# Designing a minibinder against kinesin light chain

The target was kinesin light chain from leotiomyceta, possibly a single domain of it.

Target sequence: MKRVLGQEHPETLMSMANLAVTYRNQGRWKEAEDLGVQVIETRKRVLGQEHPDTLMSMANLAVIYQEQGRWKEAEDLGVQMIEIRKRVLGQEHPGTLMSMANLAATYQNQGRWKEAGDLGVQVIEIRKRVLGQEHPDTLMSMANLAWTWKSQDQHDKSLELMVACVRLQEKILGIDHPDTISCLATLRTWQVD

Starting binder: SEREALRLLWRSQKERFKRAREEAEEYFEENDVSPEDRRREMQALENEFATQKTIFRAMLRRV

Structure prediction before any mutation:
Amino acid sequence: MKRVLGQEHPETLMSMANLAVTYRNQGRWKEAEDLGVQVIETRKRVLGQEHPDTLMSMANLAVIYQEQGRWKEAEDLGVQMIEIRKRVLGQEHPGTLMSMANLAATYQNQGRWKEAGDLGVQVIEIRKRVLGQEHPDTLMSMANLAWTWKSQDQHDKSLELMVACVRLQEKILGIDHPDTISCLATLRTWQVD
Amino acid sequence: SEREALRLLWRSQKERFKRAREEAEEYFEENDVSPEDRRREMQALENEFATQKTIFRAMLRRV
């Protein structure tokens, strides 16, 4: 069934994509990769290379590569996904921003802190405008960039950004919220120096 | 230490995504979201979590 008709059926492709994520979570990288590649190839043929579901499958495969420390493969997919999503969905679409954040994570693991920081700035600027300064995704982006700048020894910029993040967390979530507490702990570590 | 601060941040992020999953499930029930759309949204959430985990691992290695 799957070889003749079922493999290309949308429900079958979704089940295969979910199974690949399950294999990923189990640490079964080869099985996750093999199934993920298969889903991507089929979705490209049936739905098109630029279809959102095809791009989601590529994003899942990029994560599988990242879990294995295969940063170059993850980077190659990340660049492709960003280029397609910018054109098809727009530069400010949540999916485009997620692809940019994921590529930044790959750069961080390669020690390419400048490239990661440049993407992080772009993501924050767009999220502030589209979602608002107080949106949880904006705040997560701010904390991530602050740590990235810390890794670049840009201590003044990292500290300033983390302070801004904490100020907003206190306003929106309260001083006792776990997110606020964790970022305050970070600040205290950075300010003791 | 920076390592302890990062661990606190990661714990906070794990709890944030746990809450986000629970809120998504509540939204799906309240709005009769289709099984297909539920799977799409949950997969997007899982990929967001995986991205944050990858960021955390990179930062933890630095400290």

None of these binders was made or assayed, so every structure and binding effect is a prediction.

## Polar contacts and the two binder helices

The first mutant, Arg57Glu, left predicted binding about the same. Arg57, on the binder's second helix, had formed a salt bridge with target Glu67, whereas glutamate found no lasting partner. That bridge seemed dispensable, and the starting design remained the parent.

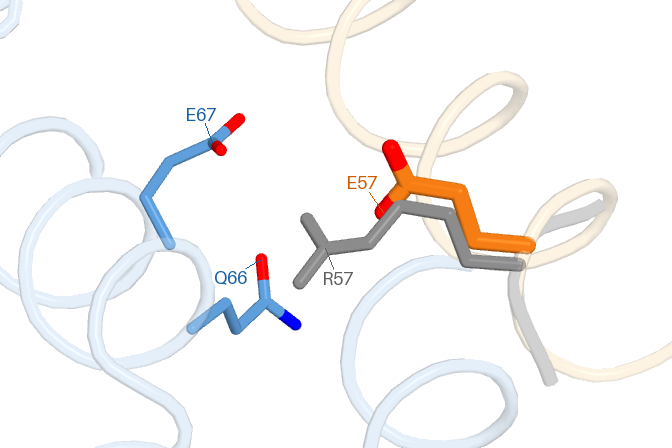
Arg57Glu near target Gln66 and Glu67, with the old side chain gray, the new one orange and target residues blue. In every panel, a dashed line is a polar contact in that particular model; the text counts only contacts that most of the models share.

Glu2Lys, Leu9Pro, Phe17Ile and Ile55Val together were predicted to weaken binding greatly. No reliable bound arrangement emerged. Lysine reversed a charge that had paired with target Lys150, proline could have disrupted the first helix, and valine shortened a side chain lying against target Ala105, Gln108 and Asn144. Their effects could not be separated here.

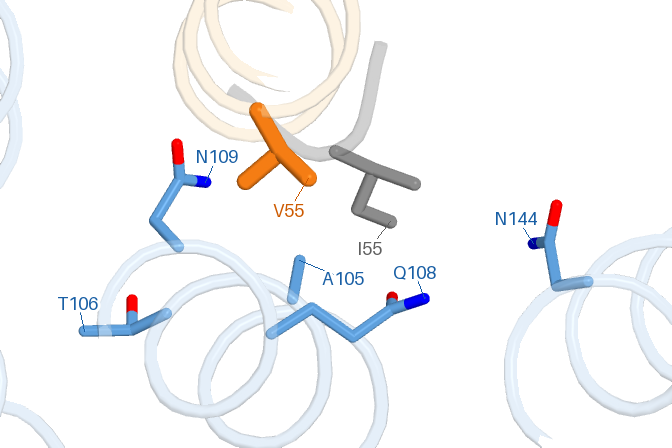
Ile55Val beside target Ala105, Gln108 and Asn144.

Ser12Ala made little difference in silico and was not kept. Alanine on the first helix still touched target Pro178 but lacked serine's hydrogen bond to target Asp179, suggesting that this bond contributed little.

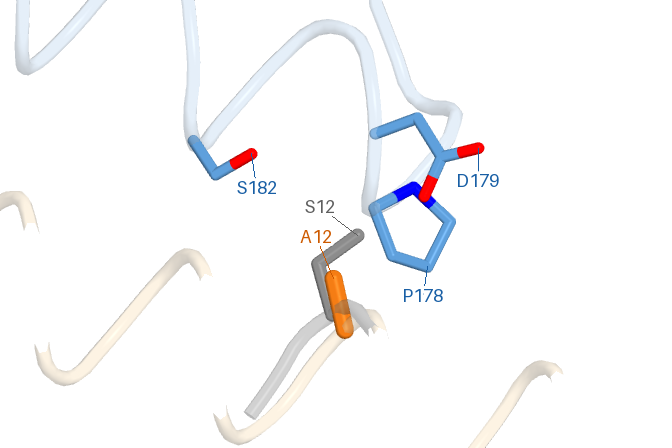
Ser12Ala near target Pro178, Asp179 and Ser182.

## The first helix against the target's C-terminal end

With Ala5Ile, predicted binding was weaker. Isoleucine met target Ala185 and Thr186 as alanine had, but binder Glu2 lost its salt bridge and its packing against target Trp190, and binder Leu8 left target Ser182. The branched side chain may have nudged the helix away.

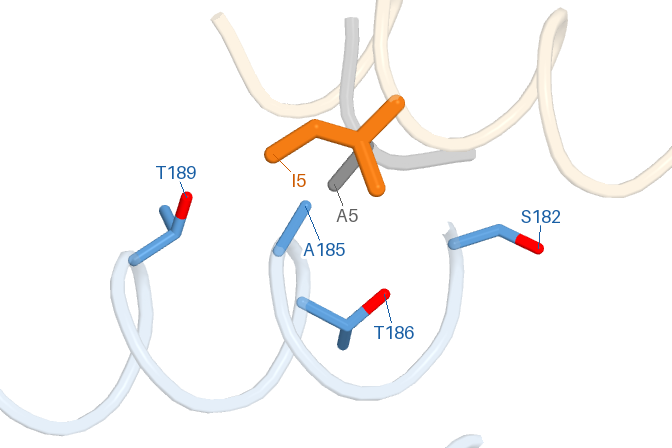
Ala5Ile facing target Ala185 and Thr186.

Ala5Gly also underperformed in silico. Without the methyl group, the position only grazed target Ser182 and Thr186, and glycine also tends to destabilize helices. Alanine apparently filled a shallow space without crowding it.

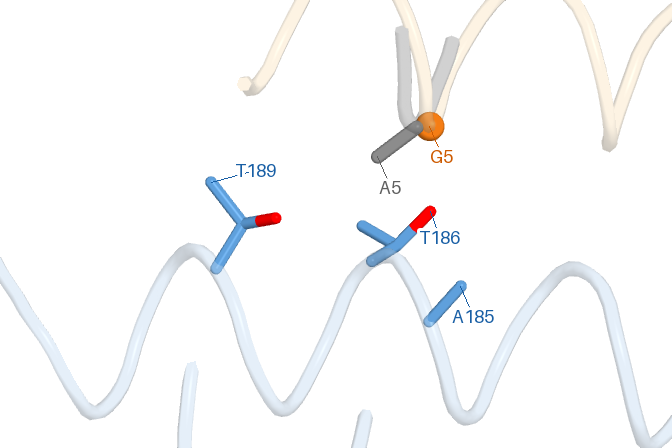
Ala5Gly facing target Ala185 and Thr186.

## The second helix along the middle of the target

Predicted binding was far weaker for the mutant combining Leu8Met, Ile55Leu, Ala58Ile and Arg62Lys. It yielded no trustworthy complex. Binder Ala58 had sat against target Gln108 and Asn109, where isoleucine might not fit, and binder Arg62 had hydrogen-bonded to the backbone of target Ser151. No single cause could be assigned.

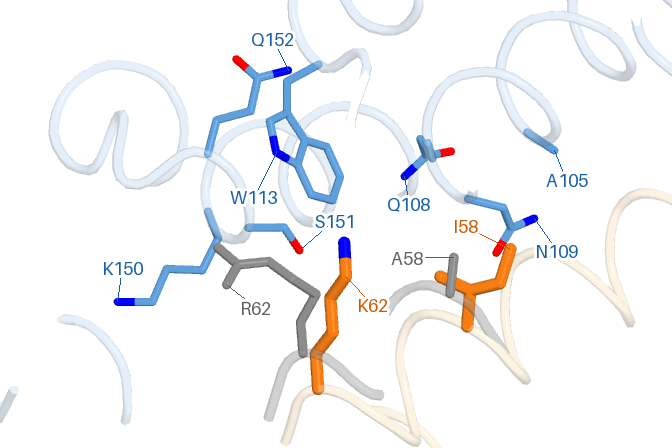
Arg62Lys and Ala58Ile near target Gln108, Asn109, Trp113 and Ser151.

Ile55Val alone was predicted to weaken binding sharply. Valine still touched target Ala105 but no longer reached Gln108 or Asn144, and binder Thr51 and Gln52 lost packing too. Isoleucine's extra carbon probably helped seat this whole stretch, and its removal could have sufficed to explain the earlier combination containing Ile55Val.

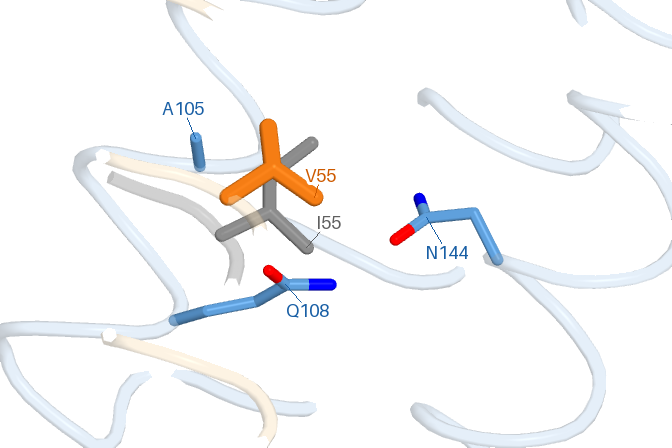
Ile55Val among target Ala105, Gln108 and Asn144.

Asn47Phe outperformed the parent in silico. Asparagine had hydrogen-bonded to target Arg24, while the phenyl ring settled against target Ala59, Val63, Met98 and Asn102. Covering this largely nonpolar patch was likely worth more than the hydrogen bond. This mutant became the new parent.

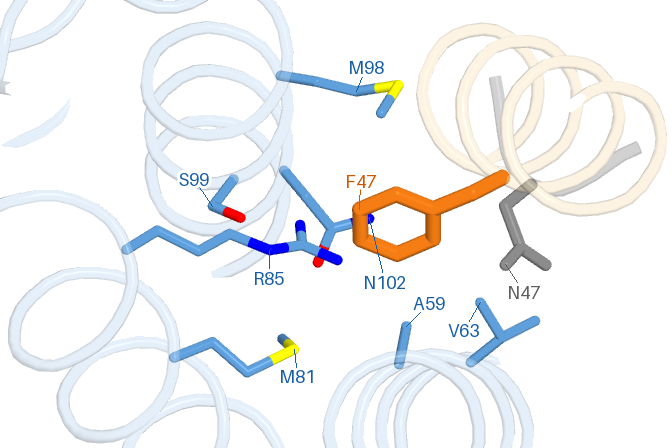
Asn47Phe among target Ala59, Val63, Met98 and Asn102.

The combination of Glu2Asp, Arg39Gln, Phe47Asn and Thr51Ala underperformed by a wide margin in silico. Restored Asn47 regained target Arg24 but gave up Met98 and Asn102, undoing the preceding gain. Binder Ala51 lacked threonine's hydrogen bond to target Asn102 and its contact with Ala101. Binder Asp2 left target Trp147 and Trp190, and binder Gln39 traded a salt bridge with target Asp53 for a hydrogen bond to Asn18. The central losses were plausible causes, though not isolated here.

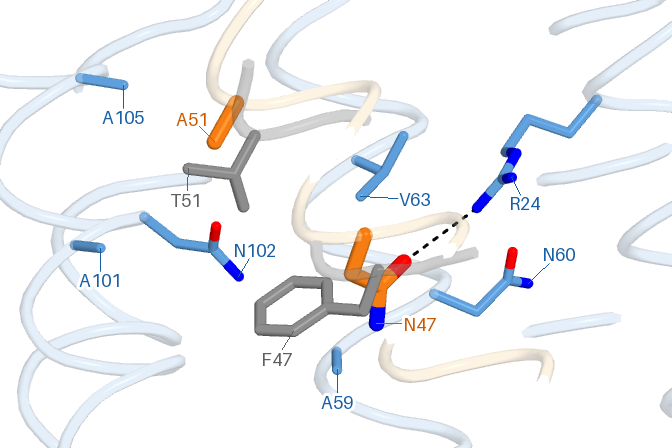
Phe47Asn and Thr51Ala near target Arg24, Val63, Ala101 and Asn102.

Met59Thr left predicted binding essentially unchanged and was not adopted. Both side chains, near the end of the second helix, touched target Trp147, so methionine's length seemed to add little.

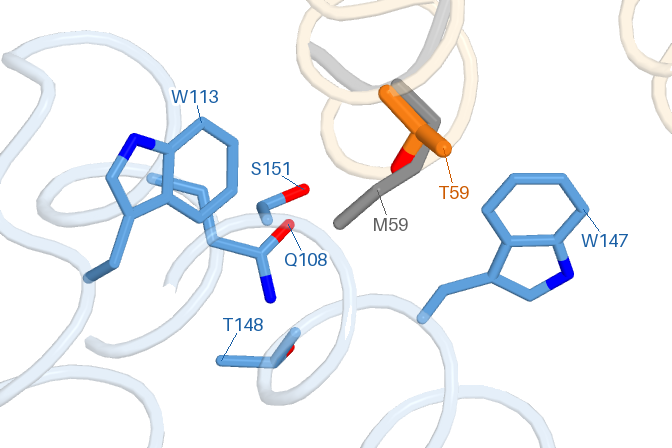
Met59Thr near target Trp113, Trp147 and Thr148.

## The flanks and center of the interface

Leu6Lys, Arg19Asn, Gln43Met and Ala44Val were jointly predicted to weaken binding. On the second helix, Met43 added target Ala17 to its contact with Met56, and Val44 met target Met98. On the first, Lys6 stayed against target Trp147, but binder Glu2 lost packing with target Trp190 and binder Ser12 lost a hydrogen bond to target Asp179. These mixed changes offered no clear explanation.

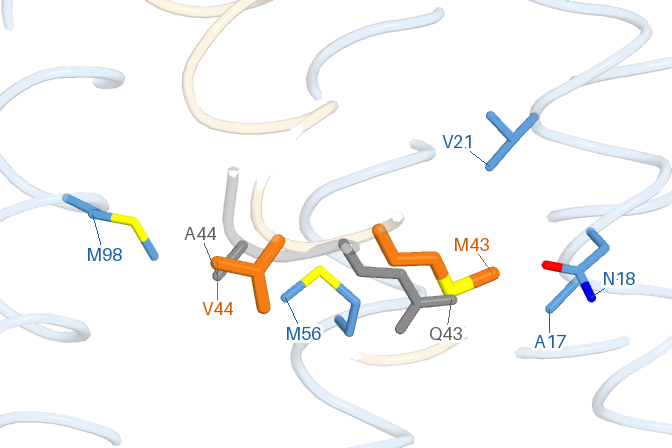
Gln43Met and Ala44Val near target Ala17, Met56 and Met98.

Leu6Met, Leu8Arg, Arg40His and Glu48Asp together underperformed in silico. Binder Met6 and Arg8 kept their target neighbors, Trp147 and Ser182. Binder His40 replaced a salt bridge to target Asp53 with a hydrogen bond, and binder Ile55 lost target Gln108. Either change might have outweighed any relief from Glu48Asp, which removed a close approach of like charges at target Asp137.

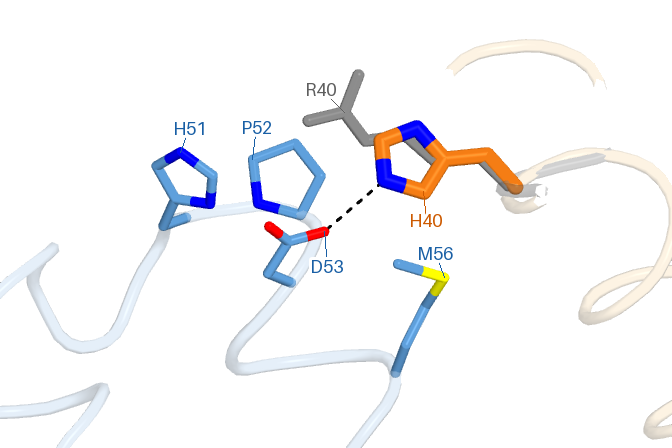
Arg40His near target Asp53 and Met56.

For Glu48Asp, Thr51Ala, Thr54Ala and Arg62Lys combined, predicted binding was weaker. Removing the binder's threonines cost hydrogen bonds to target Asn102 and Gln66, along with packing against Ala101 and Ala105. Binder Lys62 still lay against target Trp113 but lacked arginine's hydrogen bond to the Ser151 backbone. The penalty may have been shared among these losses.

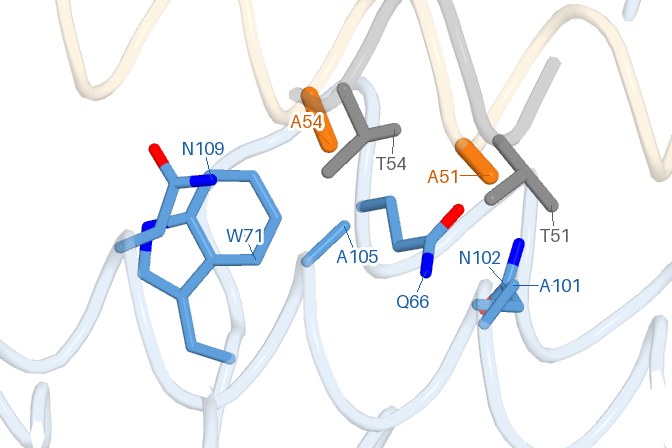
Thr54Ala and Thr51Ala near target Gln66, Trp71, Asn102 and Ala105.

The mutant carrying Ala5Tyr, Arg39Lys, Lys53Ser and Met59Tyr was predicted to bind far more weakly. The binder could not be placed reliably. Tyrosine at position 5 was a suspect, since even isoleucine had been unfavorable there, but serine also removed binder Lys53's salt bridge partner from target Glu67's reach, and none of the mutations was tested alone.

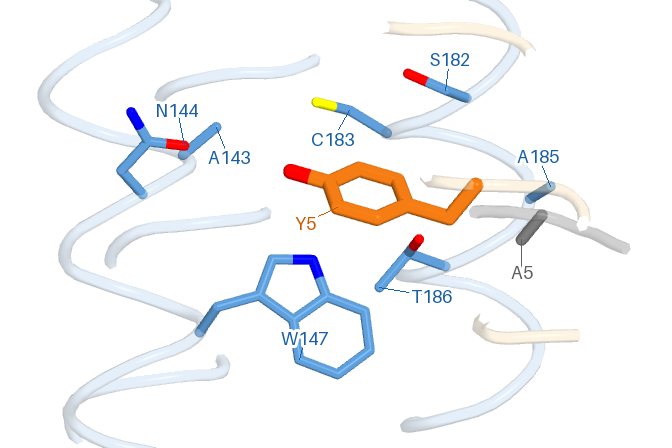
Ala5Tyr near target Trp147, Ser182, Ala185 and Thr186.

## Contacts around target Ser182, Asn102, Asp137 and Trp147

Leu8Ala performed about as well as the parent in silico and was not retained. Leucine on the first helix had rested against target Ser182, which alanine only brushed. A large nonpolar group apparently gained little from this small polar neighbor.

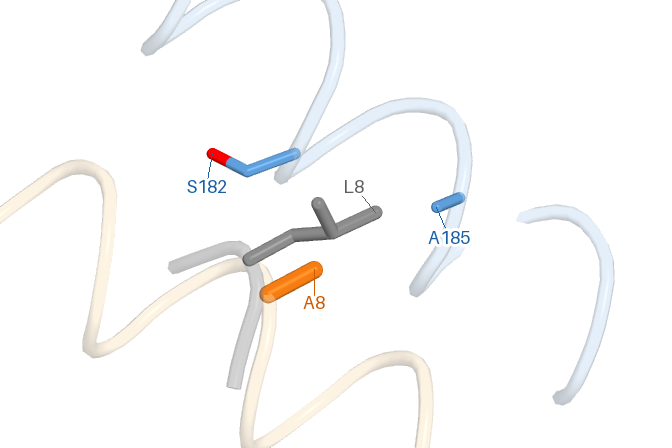
Leu8Ala near target Ser182 and Ala185.

Thr51Asp was predicted to weaken binding drastically. No dependable complex was obtained. Threonine had combined packing against target Ala101 and Asn102 with a hydrogen bond to the latter. Aspartate lacked its methyl and hydroxyl groups and probably placed an uncompensated charge in the center of the interface.

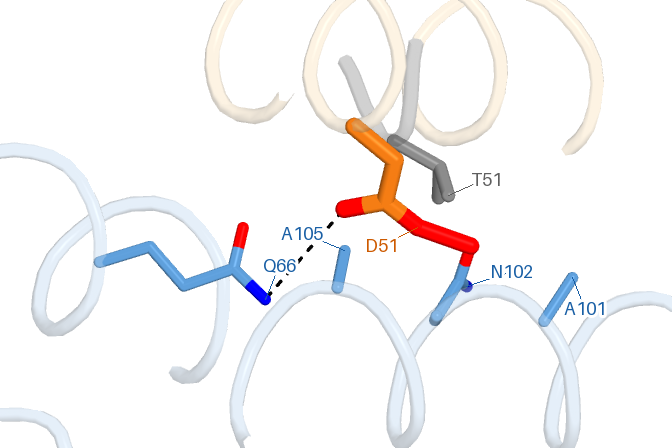
Thr51Asp near target Ala101, Asn102 and Ala105.

With Arg16Leu, predicted binding was much weaker. This mutant also lacked a credible bound structure. Arginine on the first helix had formed a salt bridge with target Asp137, which leucine could not replace. Unlike the bridge from binder Arg57, this one appeared important, perhaps because binder Glu48 placed another negative charge nearby.

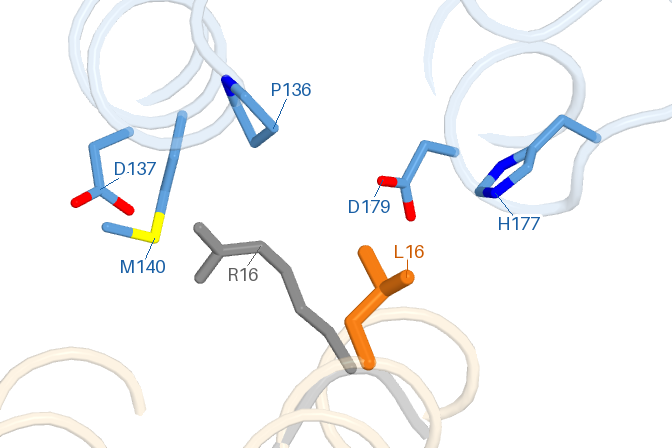
Arg16Leu, overlaid on the parent's bound position, near target Pro136, Asp137 and Met140.

Glu2Asp, Arg39Gln, Gln43Ser and Met59Phe together outperformed the parent in silico. Binder Phe59 extended methionine's contact with target Trp147 to Gln108, Trp113, Asn144 and Thr148. Binder Gln39 gave up the bridge to target Asp53 but escaped the like charge of target Arg43, and hydrogen-bonded to target Asn18 and the Met14 backbone. Binder Asp2 kept a hydrogen bond to target Trp190, and binder Ser43 still touched target Met56. Aromatic packing was an attractive explanation, but no mutation could take sole credit. All four were kept, showing that Glu2Asp and Arg39Gln, earlier part of a poorer mutant, could be accommodated.

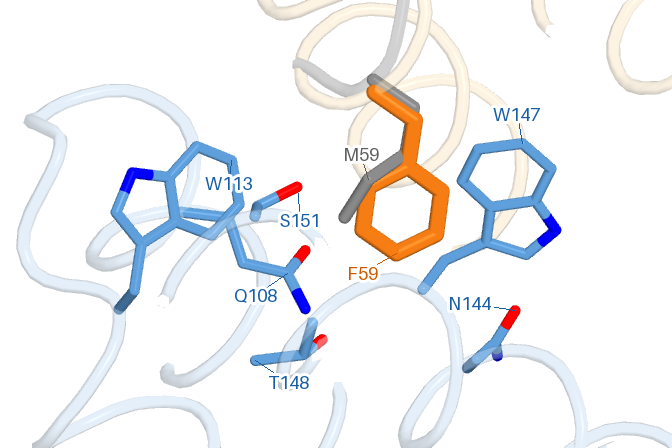
Met59Phe among target Gln108, Trp113, Asn144, Trp147 and Thr148.

## What the predictions favored

The best design carried Glu2Asp, Arg39Gln, Gln43Ser, Asn47Phe and Met59Phe, and its predicted binding was far stronger than that of the starting binder.

Final binder: SDREALRLLWRSQKERFKRAREEAEEYFEENDVSPEDRQREMSALEFEFATQKTIFRAFLRRV

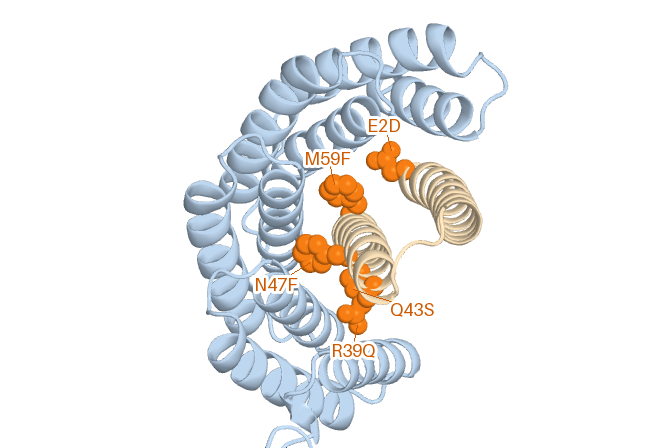
The whole final complex, with the target pale blue, the binder pale orange and side chains differing from the start as orange spheres.

The predictions favored close packing along the binder's second helix: phenylalanine at 47 over target Ala59, Val63 and Met98, threonine at 51 beside target Asn102, and isoleucine at 55 reaching target Gln108 and Asn144. On the first helix they favored alanine at 5 and arginine at 16, paired with target Asp137.

Evidence from combined mutations, and therefore less certain, supported phenylalanine at binder position 59 by target Trp113 and Trp147, glutamine at 39, threonine at 54 and arginine at 40 and 62. Binder positions 8, 12 and 57 tolerated the single substitutions tried.

The changes to avoid, by these predictions, were shortening Ile55, putting an acidic group at 51, removing the positive charge at 16, and either enlarging Ala5 or reducing it to glycine.